The starting design is a 66-residue minibinder that lays two helices and an N-terminal loop against a largely helical face of glutathione S-transferase D4 from Thoracicalcarea. All structures and outcomes here are computed, and none has been tested in the laboratory.

Target: MQYLVAVYGRPAFDHLYPAADHQRRATIDRLLQFDLGTLNRAILDYFDPVIHRGSAPDEAKANVLKQSLDYLDRFLEESGGEFVVGHRLSLADLALLATVSRLEAFNYRTESYQRLHTWKTRLQQTLPYYQECNAEGMAMFKEMLEQKKH

Starting design: MSRKFSLKNPIDLAAYIIFHIAVAARVYEMFTSGSDEISEEDEEFLKKYFEVSYRSFLNVIERNSQ

In the binder's loop, F5 rests on target L89, T126 and L127. On helix 1, I18 and F19 meet a hydrophobic patch around target L94, R26 forms a salt bridge with target D35, and M30 and F31 reach target F141. Helix 2 runs along the target from Y129 to K148. Each variant swaps binder residues in the reference, the best design so far.

Would the E29D, Y49S variant be predicted to bind more weakly than the reference, or more strongly?

Result: Much more weakly, most likely. In the reference, E29 on helix 1 hydrogen-bonds to target N40 and touches L44, while Y49 on helix 2 covers target G137. The variant cannot be placed reliably. Both replacements are shorter and may fall short of their partners.

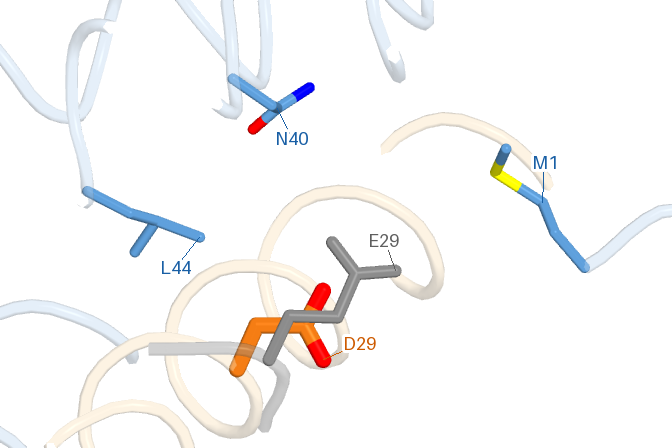
E29D near target N40 and L44, with the old side chain gray, the new one orange and target residues blue. These views use one predicted model apiece and draw its polar contacts as dashes; the discussion ignores those that don't recur across predictions.

Would you keep the L7N, F45L variant or drop it?

Result: Drop it; predicted binding suffers. N7 adds a hydrogen bond to its loop position's contact with target Y129. On helix 2, however, F45 spans target M140, F141 and M144, whereas L45 reaches only M144. The lost coverage may outweigh the new bond.

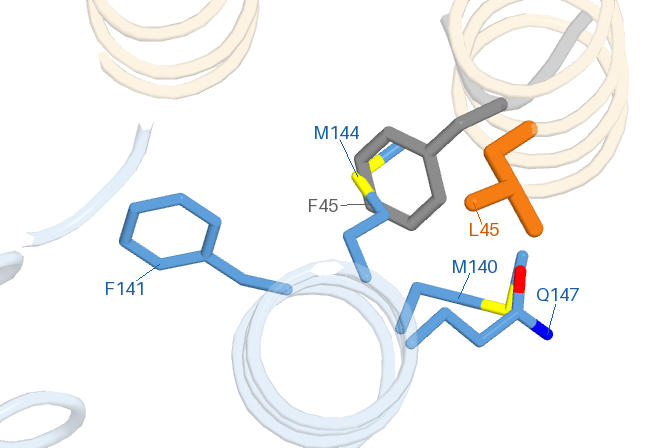
F45L beside target M140, F141 and M144.

Do A14L, Y16L and I21P weaken or strengthen modelled binding?

Result: They weaken it greatly, leaving no dependable pose. The reference's Y16 lies against target Y129 and C133, while A14 and I21 only graze the target. Losing the ring could matter, as could a proline that disrupts helix 1.

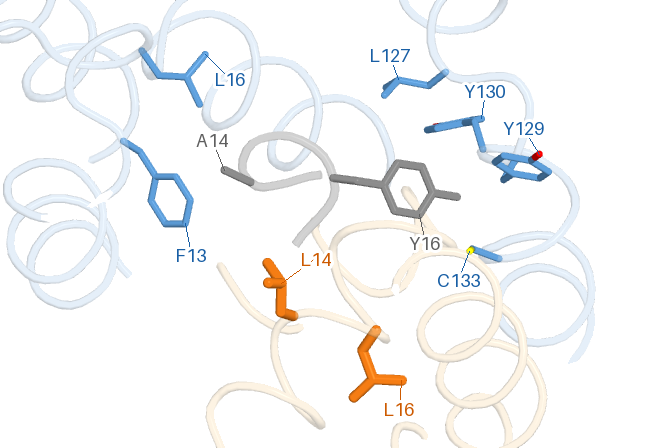
A14L and Y16L laid onto the earlier pose, near target L16, Y129 and C133.

How would you characterise the impact of R3N, E29W and N64V on the bound state?

Result: Its predicted stability is about the same. W29 trades the hydrogen bond to target N40 for contact with L36, and V64 still touches target Y129 without bonding to it. N3 gives up only a faint contact. Added nonpolar contact may offset the lost bonds. The reference stays.

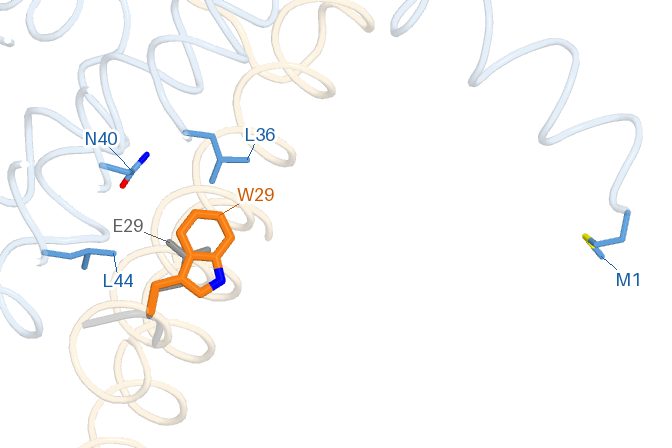
E29W beside target L36, N40 and L44.

Do F19L and E37P make this a better binder in the model?

Result: Yes, and the variant becomes the reference. L19 meets the same target residues as F19: L94, L97, A98 and Y130. Nearby, binder Y16 shifts from target C133 to Y130. Position 37, between the helices, has no lasting target contact either way, though proline may stiffen that loop. The contacts do not settle which swap helps.

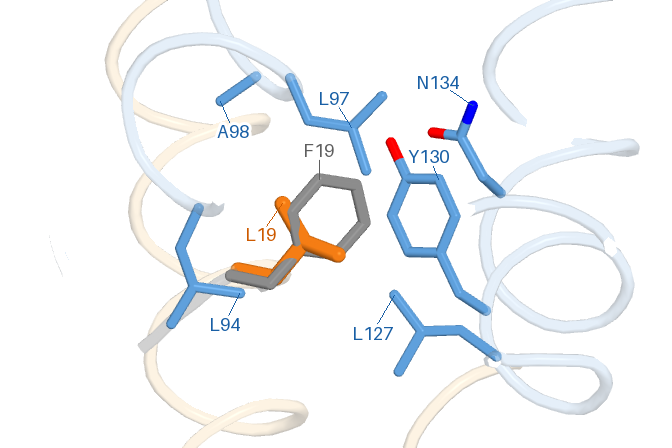
F19L among target L94, L97, A98 and Y130.

If L19F, H20F, E29M and S53N were made, would you expect a stronger or weaker binder?

Result: Stronger, by prediction, and all four carry forward. M29 replaces the hydrogen bond to target N40 with side-chain packing against N40 and L44, which may suit this partly greasy spot. F19 returns without its contact to target L94, and F20 and N53 merely brush target C133. No swap can be credited alone.

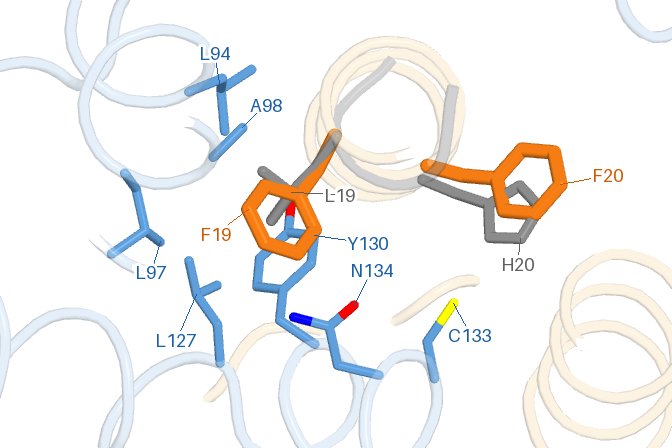
L19F and H20F near target L97, A98, Y130 and C133.

Would the F19A, V23T, F45Y variant be expected to bind more weakly or more strongly?

Result: More strongly, most likely, making it the new reference. A19 releases target L97 and A98 but still touches Y130. One turn along, T23 exchanges valine's contact with target A98 for a hydrogen bond to Y130. Y45 keeps the ring's contacts and adds a hydrogen bond to the backbone of target F141. The new hydroxyls plausibly help, with alanine perhaps making room.

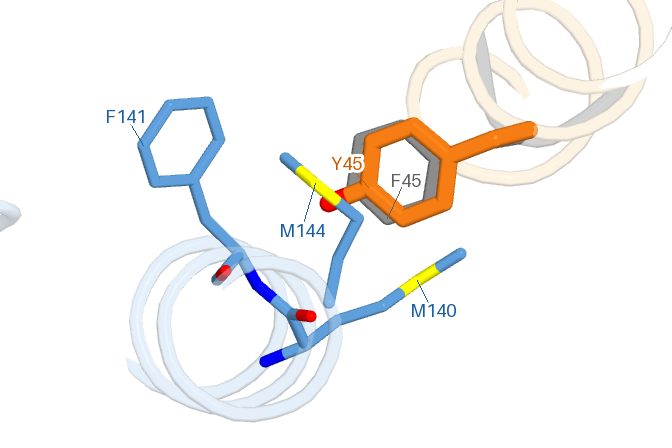
F45Y against target M140, F141 and M144.

Would you keep or drop the S2G, F5H variant?

Result: Drop it; modelled binding suffers. G2 loses serine's contact with target F83. H5 still hydrogen-bonds to the backbone of target T126 but leaves L89 and L127. A smaller, more polar ring probably suits those leucines less well.

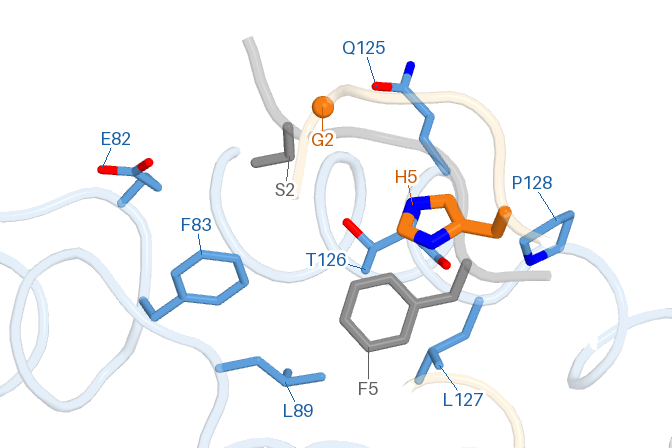
F5H and S2G near target F83, L89, T126 and L127.

Do I18L, A22L and S56R weaken or strengthen predicted binding?

Result: They weaken it sharply, and the pose becomes uncertain. In the reference, I18 sits against target F13 and L94, A22 skims L94 and A98, and S56 on helix 2 hydrogen-bonds to target E136. The larger residues at 22 and 56 may crowd the interface.

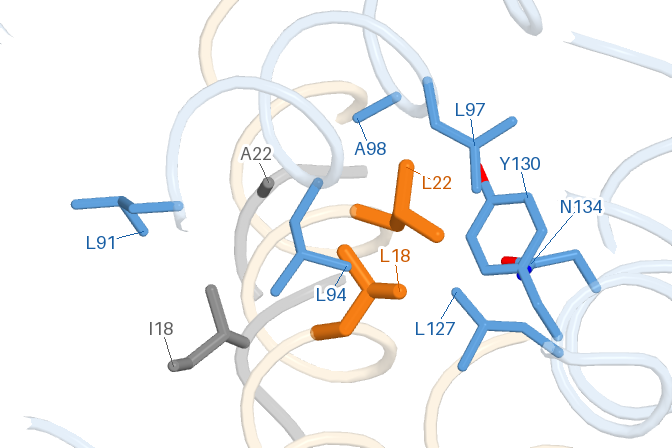
I18L and A22L laid onto the earlier pose, near target L94, L97 and A98.

What impact do D12E and S56R have on the bound state?

Result: It is predicted to be greatly destabilised, with no trustworthy placement. D12 has no regular target partner, so suspicion falls on losing S56's bond to target E136. Arginine complements that charge but may be too long to fit.

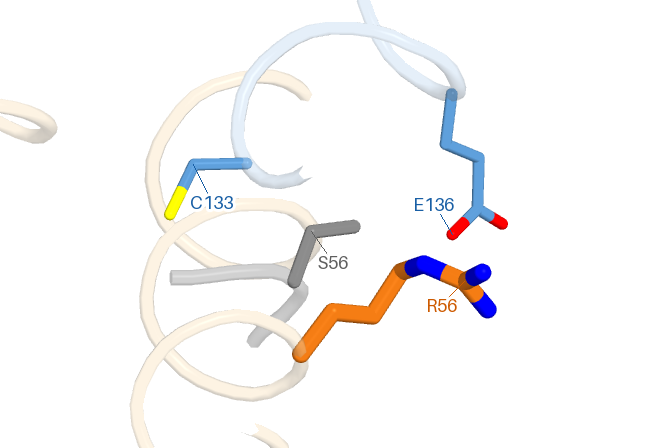
S56R laid onto the earlier pose, beside target C133 and E136.

Do D12E, I18L and A19F make this a better binder in the model?

Result: No, a far worse one. E12 stays clear of the target, and L18 keeps isoleucine's partners. F19 regains target L97 and A98, but binder Y16 loses target L127 and Y130. Earlier references carry F19 alongside V23, so any crowding by this ring probably depends on its neighbours.

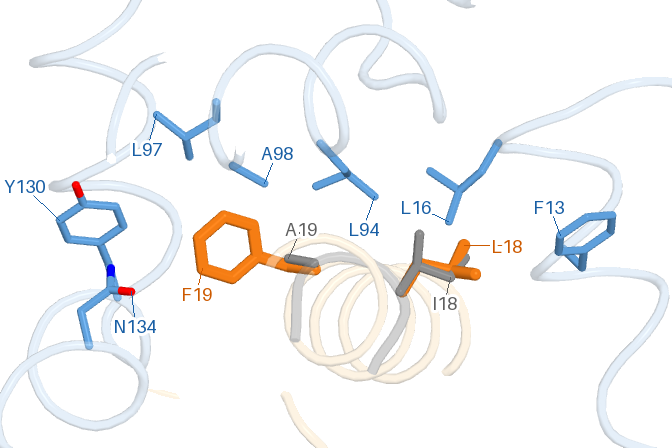
A19F and I18L near target F13, L94, L97, A98 and Y130.

If K4P, Y16F and S56R were made, would you expect a stronger or weaker binder?

Result: Far weaker, by prediction, with no settled pose. The reference's K4 lies along target P128 and Y129, and its Y16 meets target L127, Y129 and Y130. Proline may reshape the loop, and phenylalanine lacks the hydroxyl. S56R again accompanies a large loss, though never on its own.

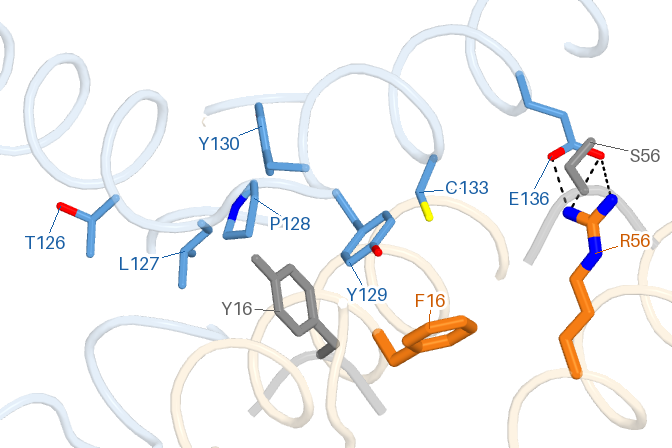
Y16F and S56R near target Y129, Y130, C133 and E136.

Would the R3H, K4R, L7N, A19S variant be predicted to bind more weakly or more strongly?

Result: Much more weakly, most likely. H3 grazes target T126 as arginine does, but R4 and N7 both let go of target Y129, and S19 scarcely reaches Y130. Binder F5 also loses its backbone bond to target T126, suggesting that the loop has slipped.

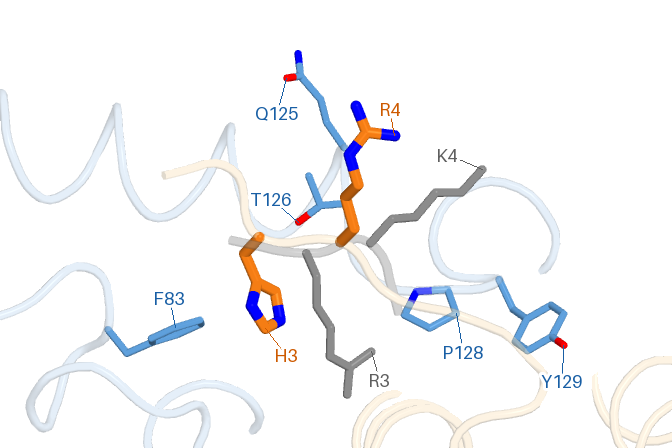
K4R and R3H near target T126, P128 and Y129.

Would you keep or drop the F5N, I17K, R26M, M30F variant?

Result: Drop it; predicted binding suffers badly, and no reliable pose emerges. Methionine cannot reproduce R26's salt bridge to target D35 or its hydrogen bonds to A95 and T99. N5 removes the loop's ring, and rigid F30 may fit poorly where M30 lies among target L44, R102, F106 and F141. I17 has no steady contact to lose.

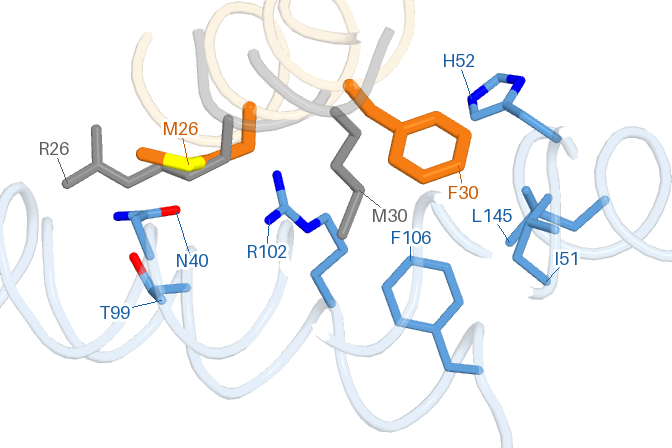
M30F and R26M near target T99, R102 and F106.

Do A19F and M29E weaken or strengthen modelled binding?

Result: They weaken it greatly. E29 restores the hydrogen bond to target N40 but loses methionine's contact with L36. F19 again reaches target L97 and A98 while binder K4 leaves target Y129 and binder Y16 leaves L127. This recurrence hints that the ring displaces its neighbours.

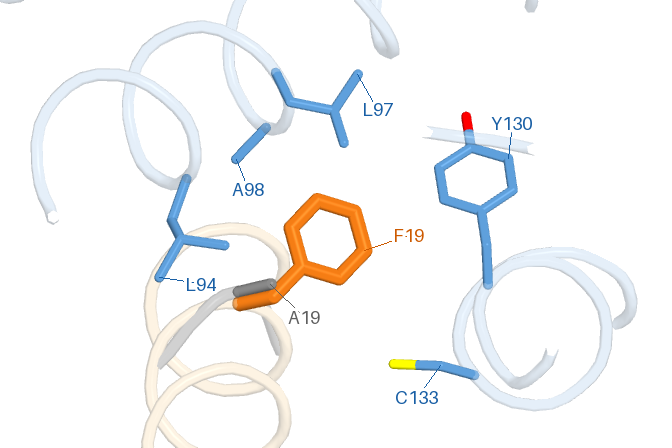
A19F among target L97, A98 and Y130.

How would you characterise the impact of F31L, Y45G and L58Y on the bound state?

Result: It is greatly destabilised in the model, and its geometry is uncertain. F31 and Y45 both cover target F141 and M144 in the reference, while L58 makes no lasting contact. Removing both rings probably uncovers that patch, and glycine may loosen helix 2.

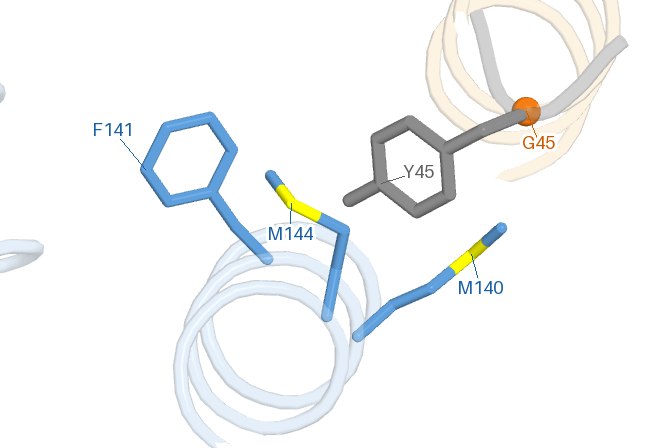
Y45G laid onto the earlier pose, beside target M140, F141 and M144.

Do A15Q, M30E, Y49V and L58W make this a better predicted binder?

Result: No, a far worse one that cannot be placed with confidence. E30 brings charge to a site lined by target L44, F106 and F141, which nearby R102 may not compensate. Q15 adds polar bulk where alanine meets target L94, and V49 removes the ring over target G137. Position 58 offers no contact-based explanation.

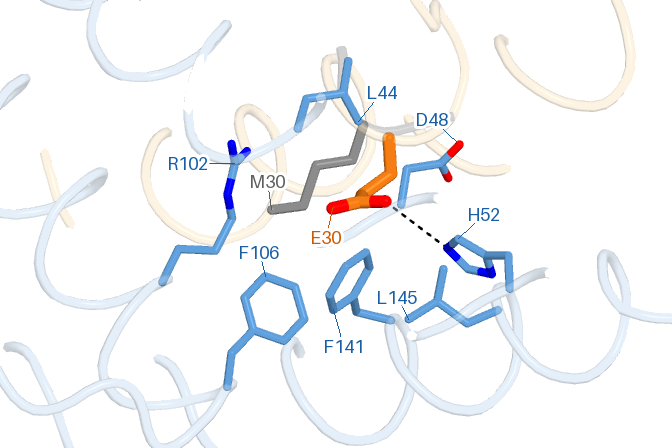
M30E near target L44, R102, F106 and F141.

The best design is the F19A, V23T, F45Y variant, which also inherits H20F, E29M, E37P and S53N. It is predicted to bind far better than the start, with a confidently modelled interface.

Final design: MSRKFSLKNPIDLAAYIIAFIATAARVYMMFTSGSDPISEEDEEYLKKYFEVNYRSFLNVIERNSQ

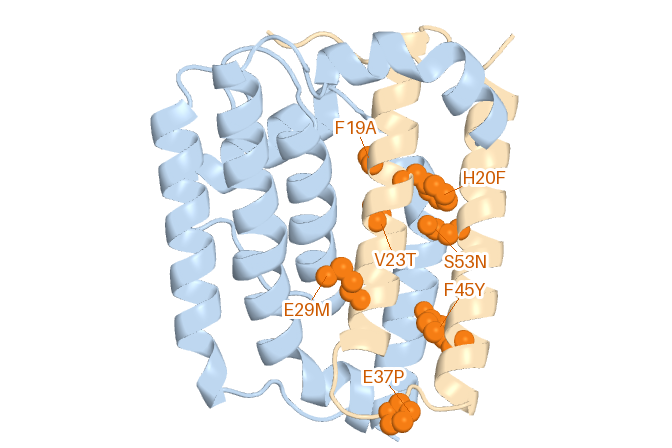
The final complex, with the target pale blue, the binder pale orange and side chains that differ from the start as orange spheres.

The predictions favor broad hydrophobic coverage with a few well-placed polar groups, though every variant combines swaps, so single-position preferences remain inferences. The binder's F5 covers target L89 and L127, while K4, L7 and Y16 surround target Y129. Methionines at 29 and 30 suit the surface around target L44, and rings at 31 and 45 cover target F141 and M144. Among polar groups, the predictions favor R26 facing target D35, T23 bonding to target Y130, Y45 bonding to the backbone of target F141, and a small S56 beside target E136. They argue against a bulky 19 alongside T23, arginine at 56, charge at 30, proline within helix 1, and shrinking the rings at 5, 45 or 49.